The target is a calponin-homology (CH) domain-containing protein from Adineta steineri, possibly just one domain of it: MTSRNVRGGGAMGGGGAAKAGGEQGGNAAANPTTIKERLLAWCQQATQGYQHVNVTNFSSSWADGMAFCALVHHYLPTSINYEALNPKDRRKNFEIAFKAAEDHGCAPLLDVNDMIEMGNKPDWKCVFTYIQSLYKHFVMMPQAMAARAAATQAGSH

The starting design was a 65-residue minibinder: SEERYRERFRRRFRGVLPDDFELFIETLFDISGLNRREVIRFFADFFRDFDDEIYEMFERFLRRR

Computed backbone of the complex, before any changes:
């Protein structure tokens, strides 16, 4: 476990004088940027303390595959030998992360060749959507299973 | 500049959505704390310029709820 400290989501983008809480009294009913900021914060929390990883966006931060490996390792620590990874071996990093996630039930929405071809500017919408799928499988599905198991146990006793 | 990356992603994503659509939407509620209509609108606008089929799935879901 190499967790260290937690940073608030949206640190790089959240500093702008944008709509965050502005004069509209912070009416959250029409603030879709909150979805991006919250998912980014989750990524930052899950990868806190991982060497070679500093997630600040849904594009360049994911370009060498290390952030994907860290995120998957955080939830599936036996699936990836994180200390053996090399940030320069981008193709291998993507292959390792996407395979481990697929073995856990996450469909491989991102293609390794496409990620390599995009270099340091992967399409942020595609990355965002895949990471949301990881959130579904690492956070939402275990919560649903735990609730079901708790209901079954209560029924037995 | 090329659309092959997006096209491959769309094809793969459409392949998953029929089975996982509601859970995928529910994930966004958990992340954001926003109401259902706001979340569905976010993704409908998000995918409007990506794929008409995905966009219509969100629109159809919005009408049912």
């Amino acid at each position: 476990m190499t967790s260290r400290n937690v940073r608030g989501g949206g640190a790089m983008g959240g500093g702008g004088a944008a709509k965050a809480g502005g004069e509209q009294g912070g009416n959250a009913a029409a603030n879709p940027t909150t979805i991006k900021e919250r998912l980014l914060a989750w990524c930052q929390q899950a990868t806190q303390g991982y060497q070679h990883v500093n997630v600040t966006n849904f594009s360049s931060s994911w370009a060498d595959g290390m952030a994907f490996c860290a995120l998957v390792h955080h939830y599936l620590p036996t699936s990836i030998n994180y200390e053996a990874l090399n940030p320069k071996d981008r193709r291998k990093n993507f292959e390792i992360a996407f395979k481990a996630a697929e073995d856990h039930g996450c469909a491989p929405l991102l293609d390794v060749n496409d990620m390599i071809e995009m270099g340091n500017k992967p399409d942020w919408k595609c990355v965002f959507t895949y990471i949301q799928s990881l959130y579904k499988h690492f956070v939402m599905m275990p919560q649903a299973m735990a609730a079901r198991a708790a209901a079954t146990q209560a029924g037995s006793h | 500049s090329e659309e092959r990356y997006r096209e491959r992603f769309r094809r793969r994503f459409r392949g998953v959505l029929p089975d996982d659509f509601e859970l995928f939407i529910e994930t966004l509620f958990d992340i954001s704390g926003l109401n259902r209509r706001e979340v569905i609108r976010f993704f409908a606008d998000f995918f409007r310029d990506f794929d008409d089929e995905i966009y219509e799935m969100f629109e159809r879901f919005l009408r049912r709820r």

The site was mostly helical. The binder's first helix lay against the target's P108 to D111 loop and nearby D114, D123 and C126. Its second helix ran along the target's Q132, Y135 and K136 toward I35, R38 and L39, and its third met the target's W124, K125 and F128.

All structures and outcomes here were computed, and none was confirmed by experiment. Each trial mutated the best binder so far, the working design, and was compared with it.

## Trial 1: I31V

Under I31V, predicted binding was worse. In the binder's second helix, I31 had rested against the target's R38, L39 and Y135. Valine, one carbon smaller, kept L39 and Y135 but lost R38, perhaps filling the space less well in this design. The mutation was dropped.

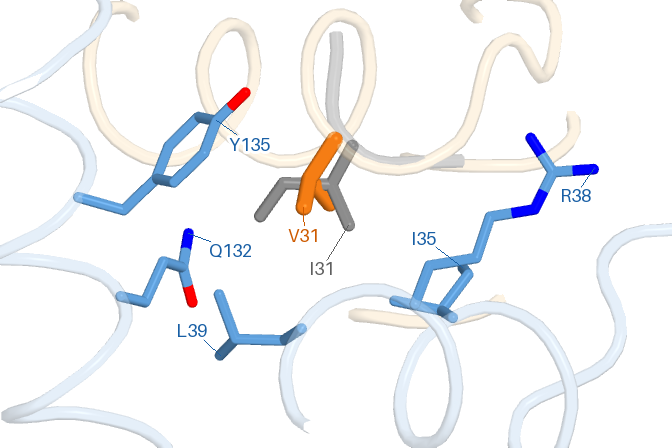
I31V near the target's R38, L39 and Y135, with the old side chain gray, the new one orange and target residues blue. Dashes in these pictures mark polar contacts in a single prediction; the description keeps to bonds found in a majority of the models.

## Trial 2: F24D

For the F24D variant, predicted affinity stayed about level. F24, also in the second helix, had lain against the target's T129 and Q132, with a backbone hydrogen bond to Q132. Aspartate made no lasting contact, and the binder shifted. New interactions, including a salt bridge from binder R12 to target D114, may have offset the loss. The working design kept F24.

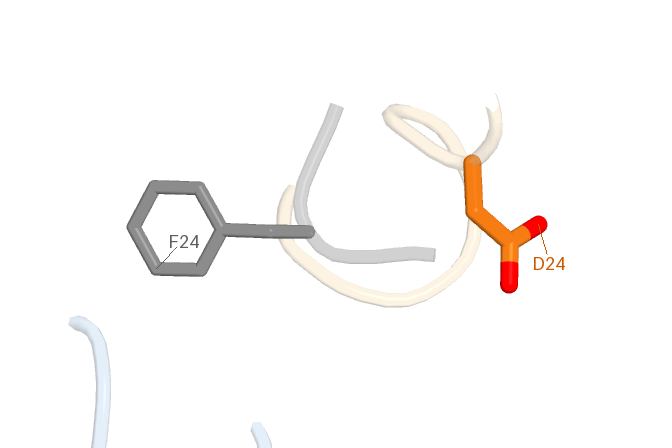
F24D, with the old binder laid onto the new pose and no target residue close enough to be drawn.

## Trial 3: F24W

When F24W was modeled, the complex was stabilized. Tryptophan preserved phenylalanine's contacts and also reached the target's S133 and K136. Its larger ring probably covered more of the target helix, including the hydrocarbon stem of the lysine. F24W entered the working design.

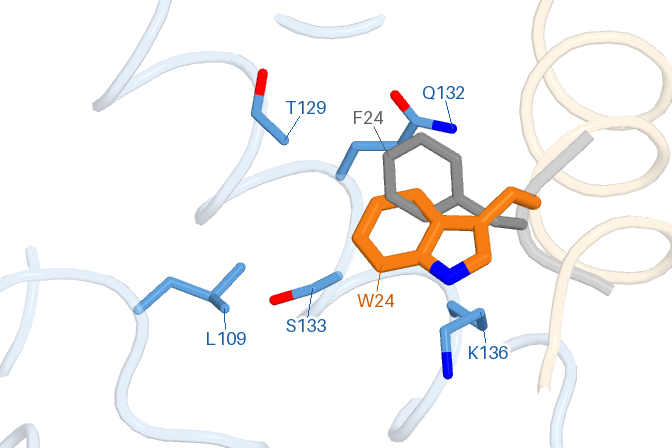
F24W beside the target's T129, Q132, S133 and K136.

## Trial 4: E38D+F43N

Under E38D+F43N, predicted binding was essentially unaffected. Both positions lie in the binder's third helix. E38 had only grazed the target's A30, whereas aspartate settled against A29 and A30. Asparagine gave up the contact F43 had made with the target's Q132, so an aromatic ring seemed dispensable there. Neither mutation was kept.

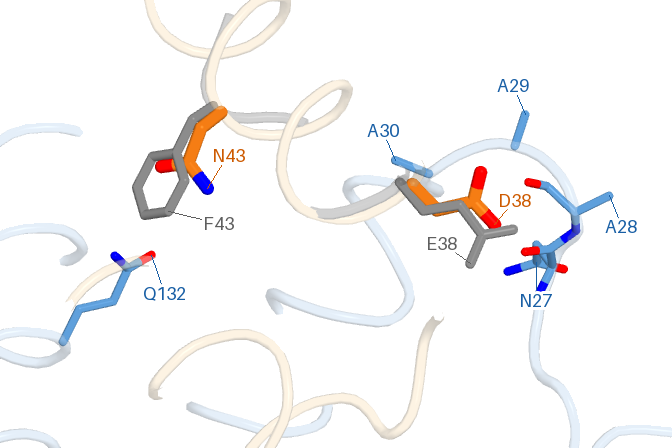
E38D+F43N with the target's A29, A30 and Q132.

## Trial 5: F13L+F43Q

For the F13L+F43Q variant, predicted affinity rose sharply. In the first helix, leucine touched the target's T129 just as F13 had. Q43 only brushed the target's Q132, while binder T27 went from packing against that residue to hydrogen bonding with it.

Glutamine may be a better neighbor for polar Q132 than phenylalanine, but these small changes hardly explain so large a gain, and neither mutation can take sole credit. Both were carried forward.

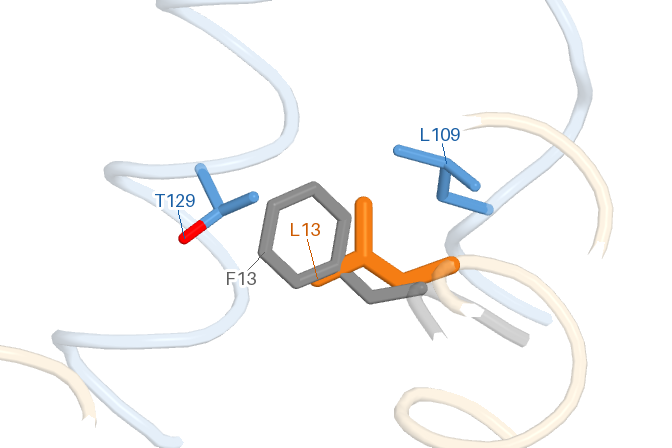
F13L near the target's L109 and T129.

## Trial 6: L23G+E26R

When L23G+E26R was modeled, the complex was about as stable as before. In the second helix, L23 had leaned on the target's K136 and M140, and glycine left only a faint touch on K136. Arginine lay against M140, which E26 had scarcely reached, possibly making up for the missing leucine. The pair was set aside.

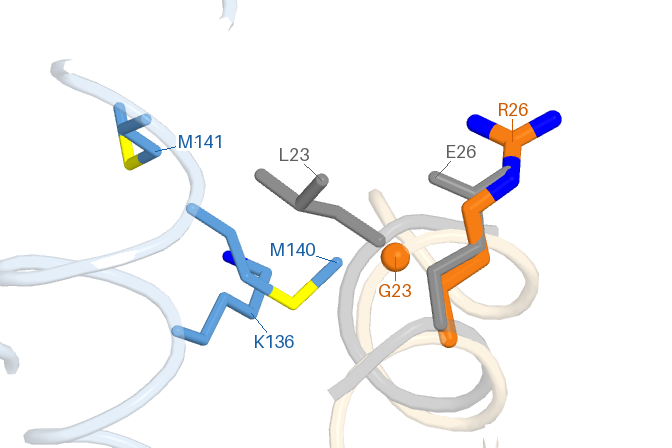
L23G+E26R beside the target's K136 and M140.

## Trial 7: L23A+I31R

Under L23A+I31R, predicted binding was much worse. Alanine held on to the target's K136 but lost M140. R31 kept a backbone hydrogen bond to the target's R38 but lost isoleucine's packing against R38, L39 and Y135.

Since glycine had been tolerated at position 23, arginine was the likelier cause: it brought a positive charge to a largely hydrophobic patch beside another arginine. Both mutations were dropped.

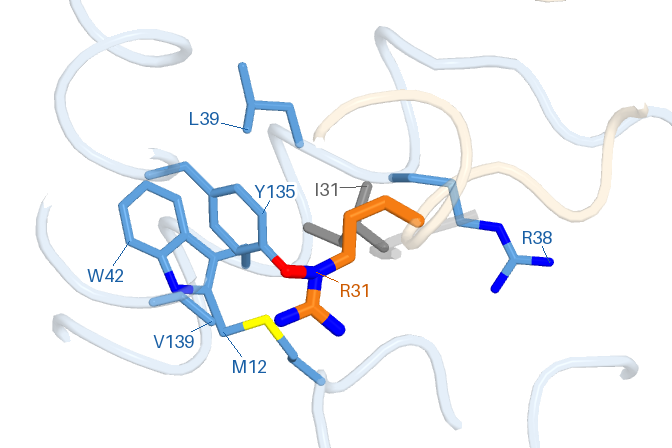
I31R near the target's R38, L39 and Y135.

## Trial 8: R6Q+Q43M

For the R6Q+Q43M variant, predicted affinity fell. In the first helix, R6 had formed a salt bridge with the target's D123, which neutral glutamine reduced to a hydrogen bond. M43, like Q43, only skimmed the target's Q132, but the hydrogen bonds to Q132 from binder T27 and the W24 backbone disappeared. Either the lost charge pair or the altered polar contacts could have been responsible. Neither mutation was retained.

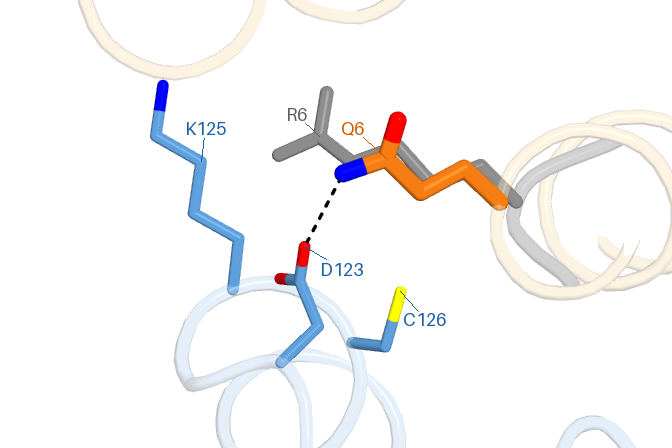
R6Q with the target's D123, K125 and C126.

## Trial 9: Y5M+L28W

When Y5M+L28W was modeled, the complex was destabilized. Y5, in the first helix, had spread across the target's D114, M115, M118, D123 and C126. Methionine picked up P122 but lost M115 and M118, sulfur-bearing residues that often pair well with aromatic rings.

In the second helix, W28 kept leucine's contacts with the target's I35 and Q132, reached F128 and hydrogen bonded to Q132. However, binder W24 and T27 lost their own bonds to Q132. The cost could not be assigned to one mutation, and both were discarded.

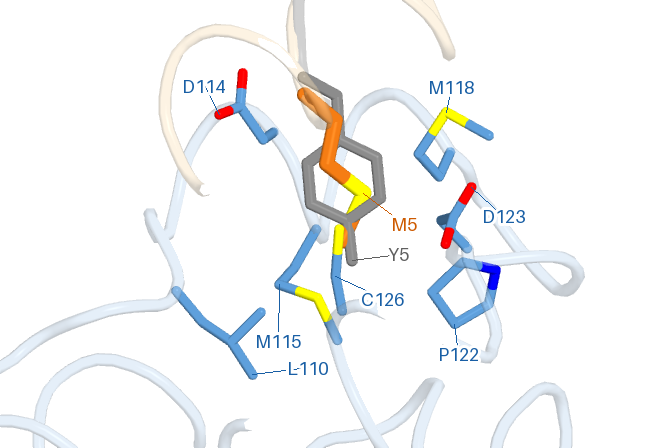
Y5M among the target's D114, M115, M118, P122, D123 and C126.

## Trial 10: F47S

Under F47S, predicted binding was worse. F47, in the third helix, had made only marginal contact with the target's T129, and serine made no stable contact. Elsewhere, binder W24 and T27 lost their hydrogen bonds to the target's Q132, and binder L28 left the target's I35. The ring may have supported the binder's own core, holding interface residues in place. F47 stayed.

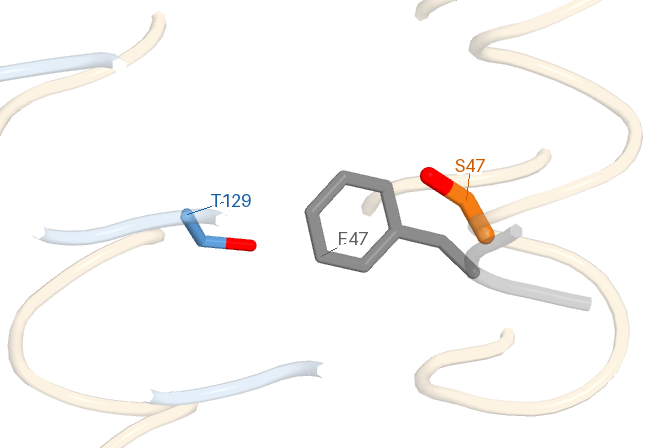
F47S near the target's T129.

## Trial 11: T27S

For the T27S variant, predicted affinity stayed roughly level. In the second helix, T27 had hydrogen bonded to the target's Q132 and nestled against Y135, K136 and M140. Serine, lacking the methyl group, retained only Y135 and K136. The hydrogen bond to Q132 therefore seemed to matter little by itself. The working design kept T27.

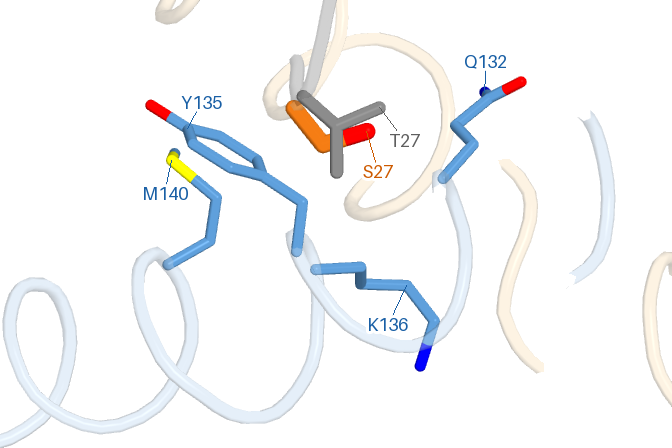
T27S with the target's Q132, Y135, K136 and M140.

## Trial 12: D20N

When D20N was modeled, the stability of the complex hardly changed. D20, in the loop before the second helix, had formed a salt bridge with the target's K136. Asparagine stayed against the lysine and hydrogen bonded to it, so a neutral polar partner appeared sufficient. D20 remained.

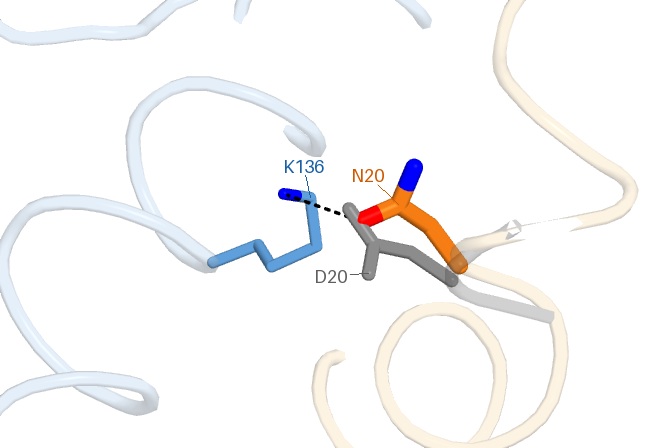
D20N beside the target's K136.

## Trial 13: E38D+F46L

Under E38D+F46L, predicted binding was worse. D38 lost glutamate's contact with the target's A30. In the third helix, leucine still touched the target's W124, K125 and F128, but lacked the backbone hydrogen bond F46 had made to K125.

E38D had been part of a neutral pair earlier, which points tentatively to F46L. A flat ring may fit these aromatic neighbors better than a branched chain. Neither mutation was kept.

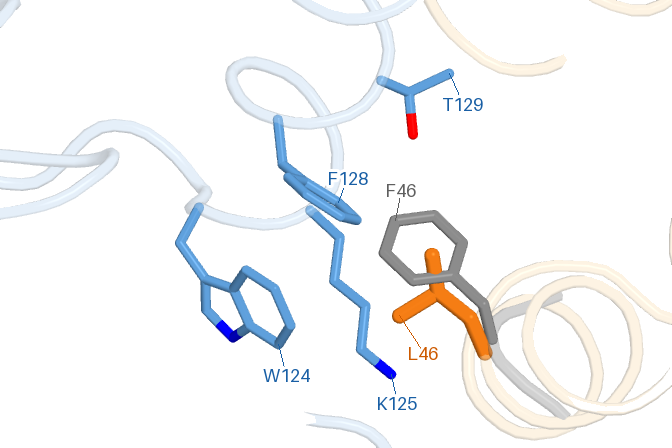
F46L against the target's W124, K125 and F128.

## Trial 14: W24F+I31V

For the W24F+I31V variant, predicted affinity stayed about level. Phenylalanine retained the target's T129 and Q132 but gave up L109, S133 and K136. Valine lost a backbone hydrogen bond to the target's R38, yet this time packed against R38 as well as L39 and Y135.

Earlier trials had favored W24 and I31 individually, so their advantage seems to depend on the surrounding design. New contacts from binder L13 to target L109 and binder L28 to target F128 may have compensated. The working design was unchanged.

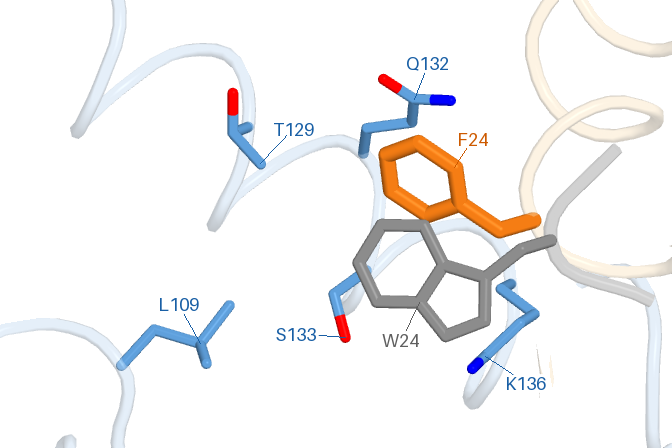
W24F near the target's L109, T129, Q132, S133 and K136.

## Trial 15: L23G+L34Q

When L23G+L34Q was modeled, the complex was stabilized. Glycine again lost the target's M140 and nearly all contact with K136. In the loop after the second helix, L34 had touched the target's I35, while glutamine found no steady partner. Binder V39 now met I35 instead, and binder S32 gained a backbone hydrogen bond to the target's R38.

That rearrangement may have helped, even as binder W24 and T27 lost their hydrogen bonds to the target's Q132. L34Q was never tried alone, so the credit belongs to the pair. Both joined the working design.

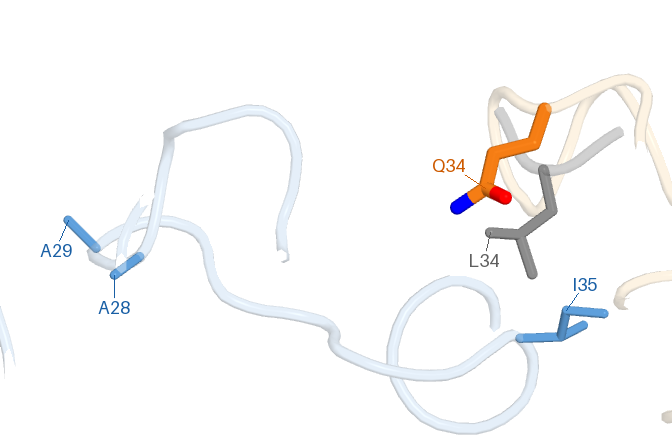
L34Q near the target's A28, A29 and I35.

## Trial 16: I31W+F46V

Under I31W+F46V, predicted binding was much worse. Tryptophan kept isoleucine's contacts with the target's L39 and Y135 and added R38, but binder D30 stopped packing against Y135, possibly through crowding. V46 touched only the target's K125, losing W124, F128 and the backbone hydrogen bond. That loss fit the F46L result, though either mutation could have contributed. Both were dropped.

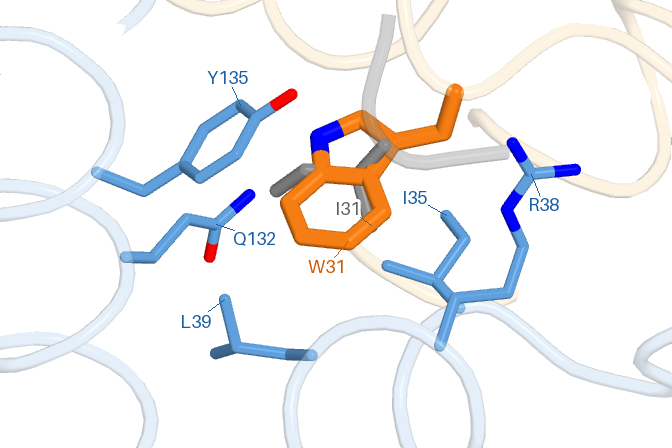
I31W with the target's R38, L39 and Y135.

## What this target wants

The best design came from trial 15. It carried F13L+L23G+F24W+L34Q+F43Q, had a confidently modeled interface and was predicted to bind far better than the start: SEERYRERFRRRLRGVLPDDFEGWIETLFDISGQNRREVIRFQADFFRDFDDEIYEMFERFLRRR

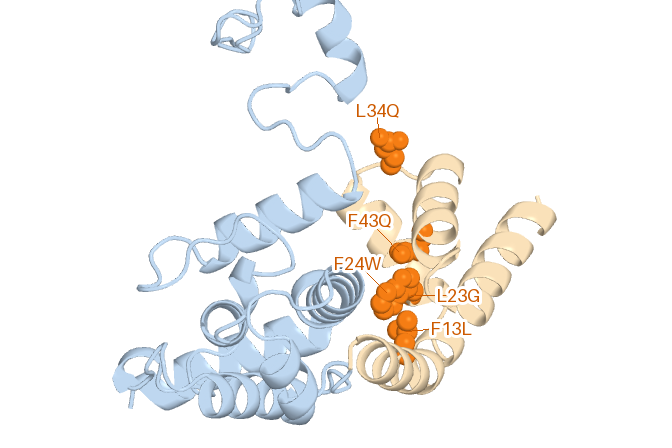
The whole final complex, with the target pale blue, the binder pale orange and side chains that differ from the start as orange spheres.

In the binder's first helix, the predictions favor keeping aromatic Y5 by the target's M118 and positive R6 opposite its D123, though both were changed only in pairs. Binder R8 and R12 formed salt bridges with the target's D114 and D111, and binder F9 lay against its L109 and L110, but these positions went untested.

In the second helix, the predictions favor a medium-sized hydrophobic residue such as I31 against the target's L39 and Y135. Tryptophan at binder position 24, over the target's T129 to S133, helped in one setting but was not essential. In the third helix, they favor aromatic F46 against the target's W124 and F128, with F47 beside it. The binder pairs L13 with Q43 and G23 with Q34 are best kept together, while positions 20 and 27 tolerated similar polar residues.

The changes to avoid, by these predictions, are shrinking binder positions 46 or 47 and probably putting a positive charge or a bulky ring at 31, although the evidence for 31 and 46 came largely from paired mutations.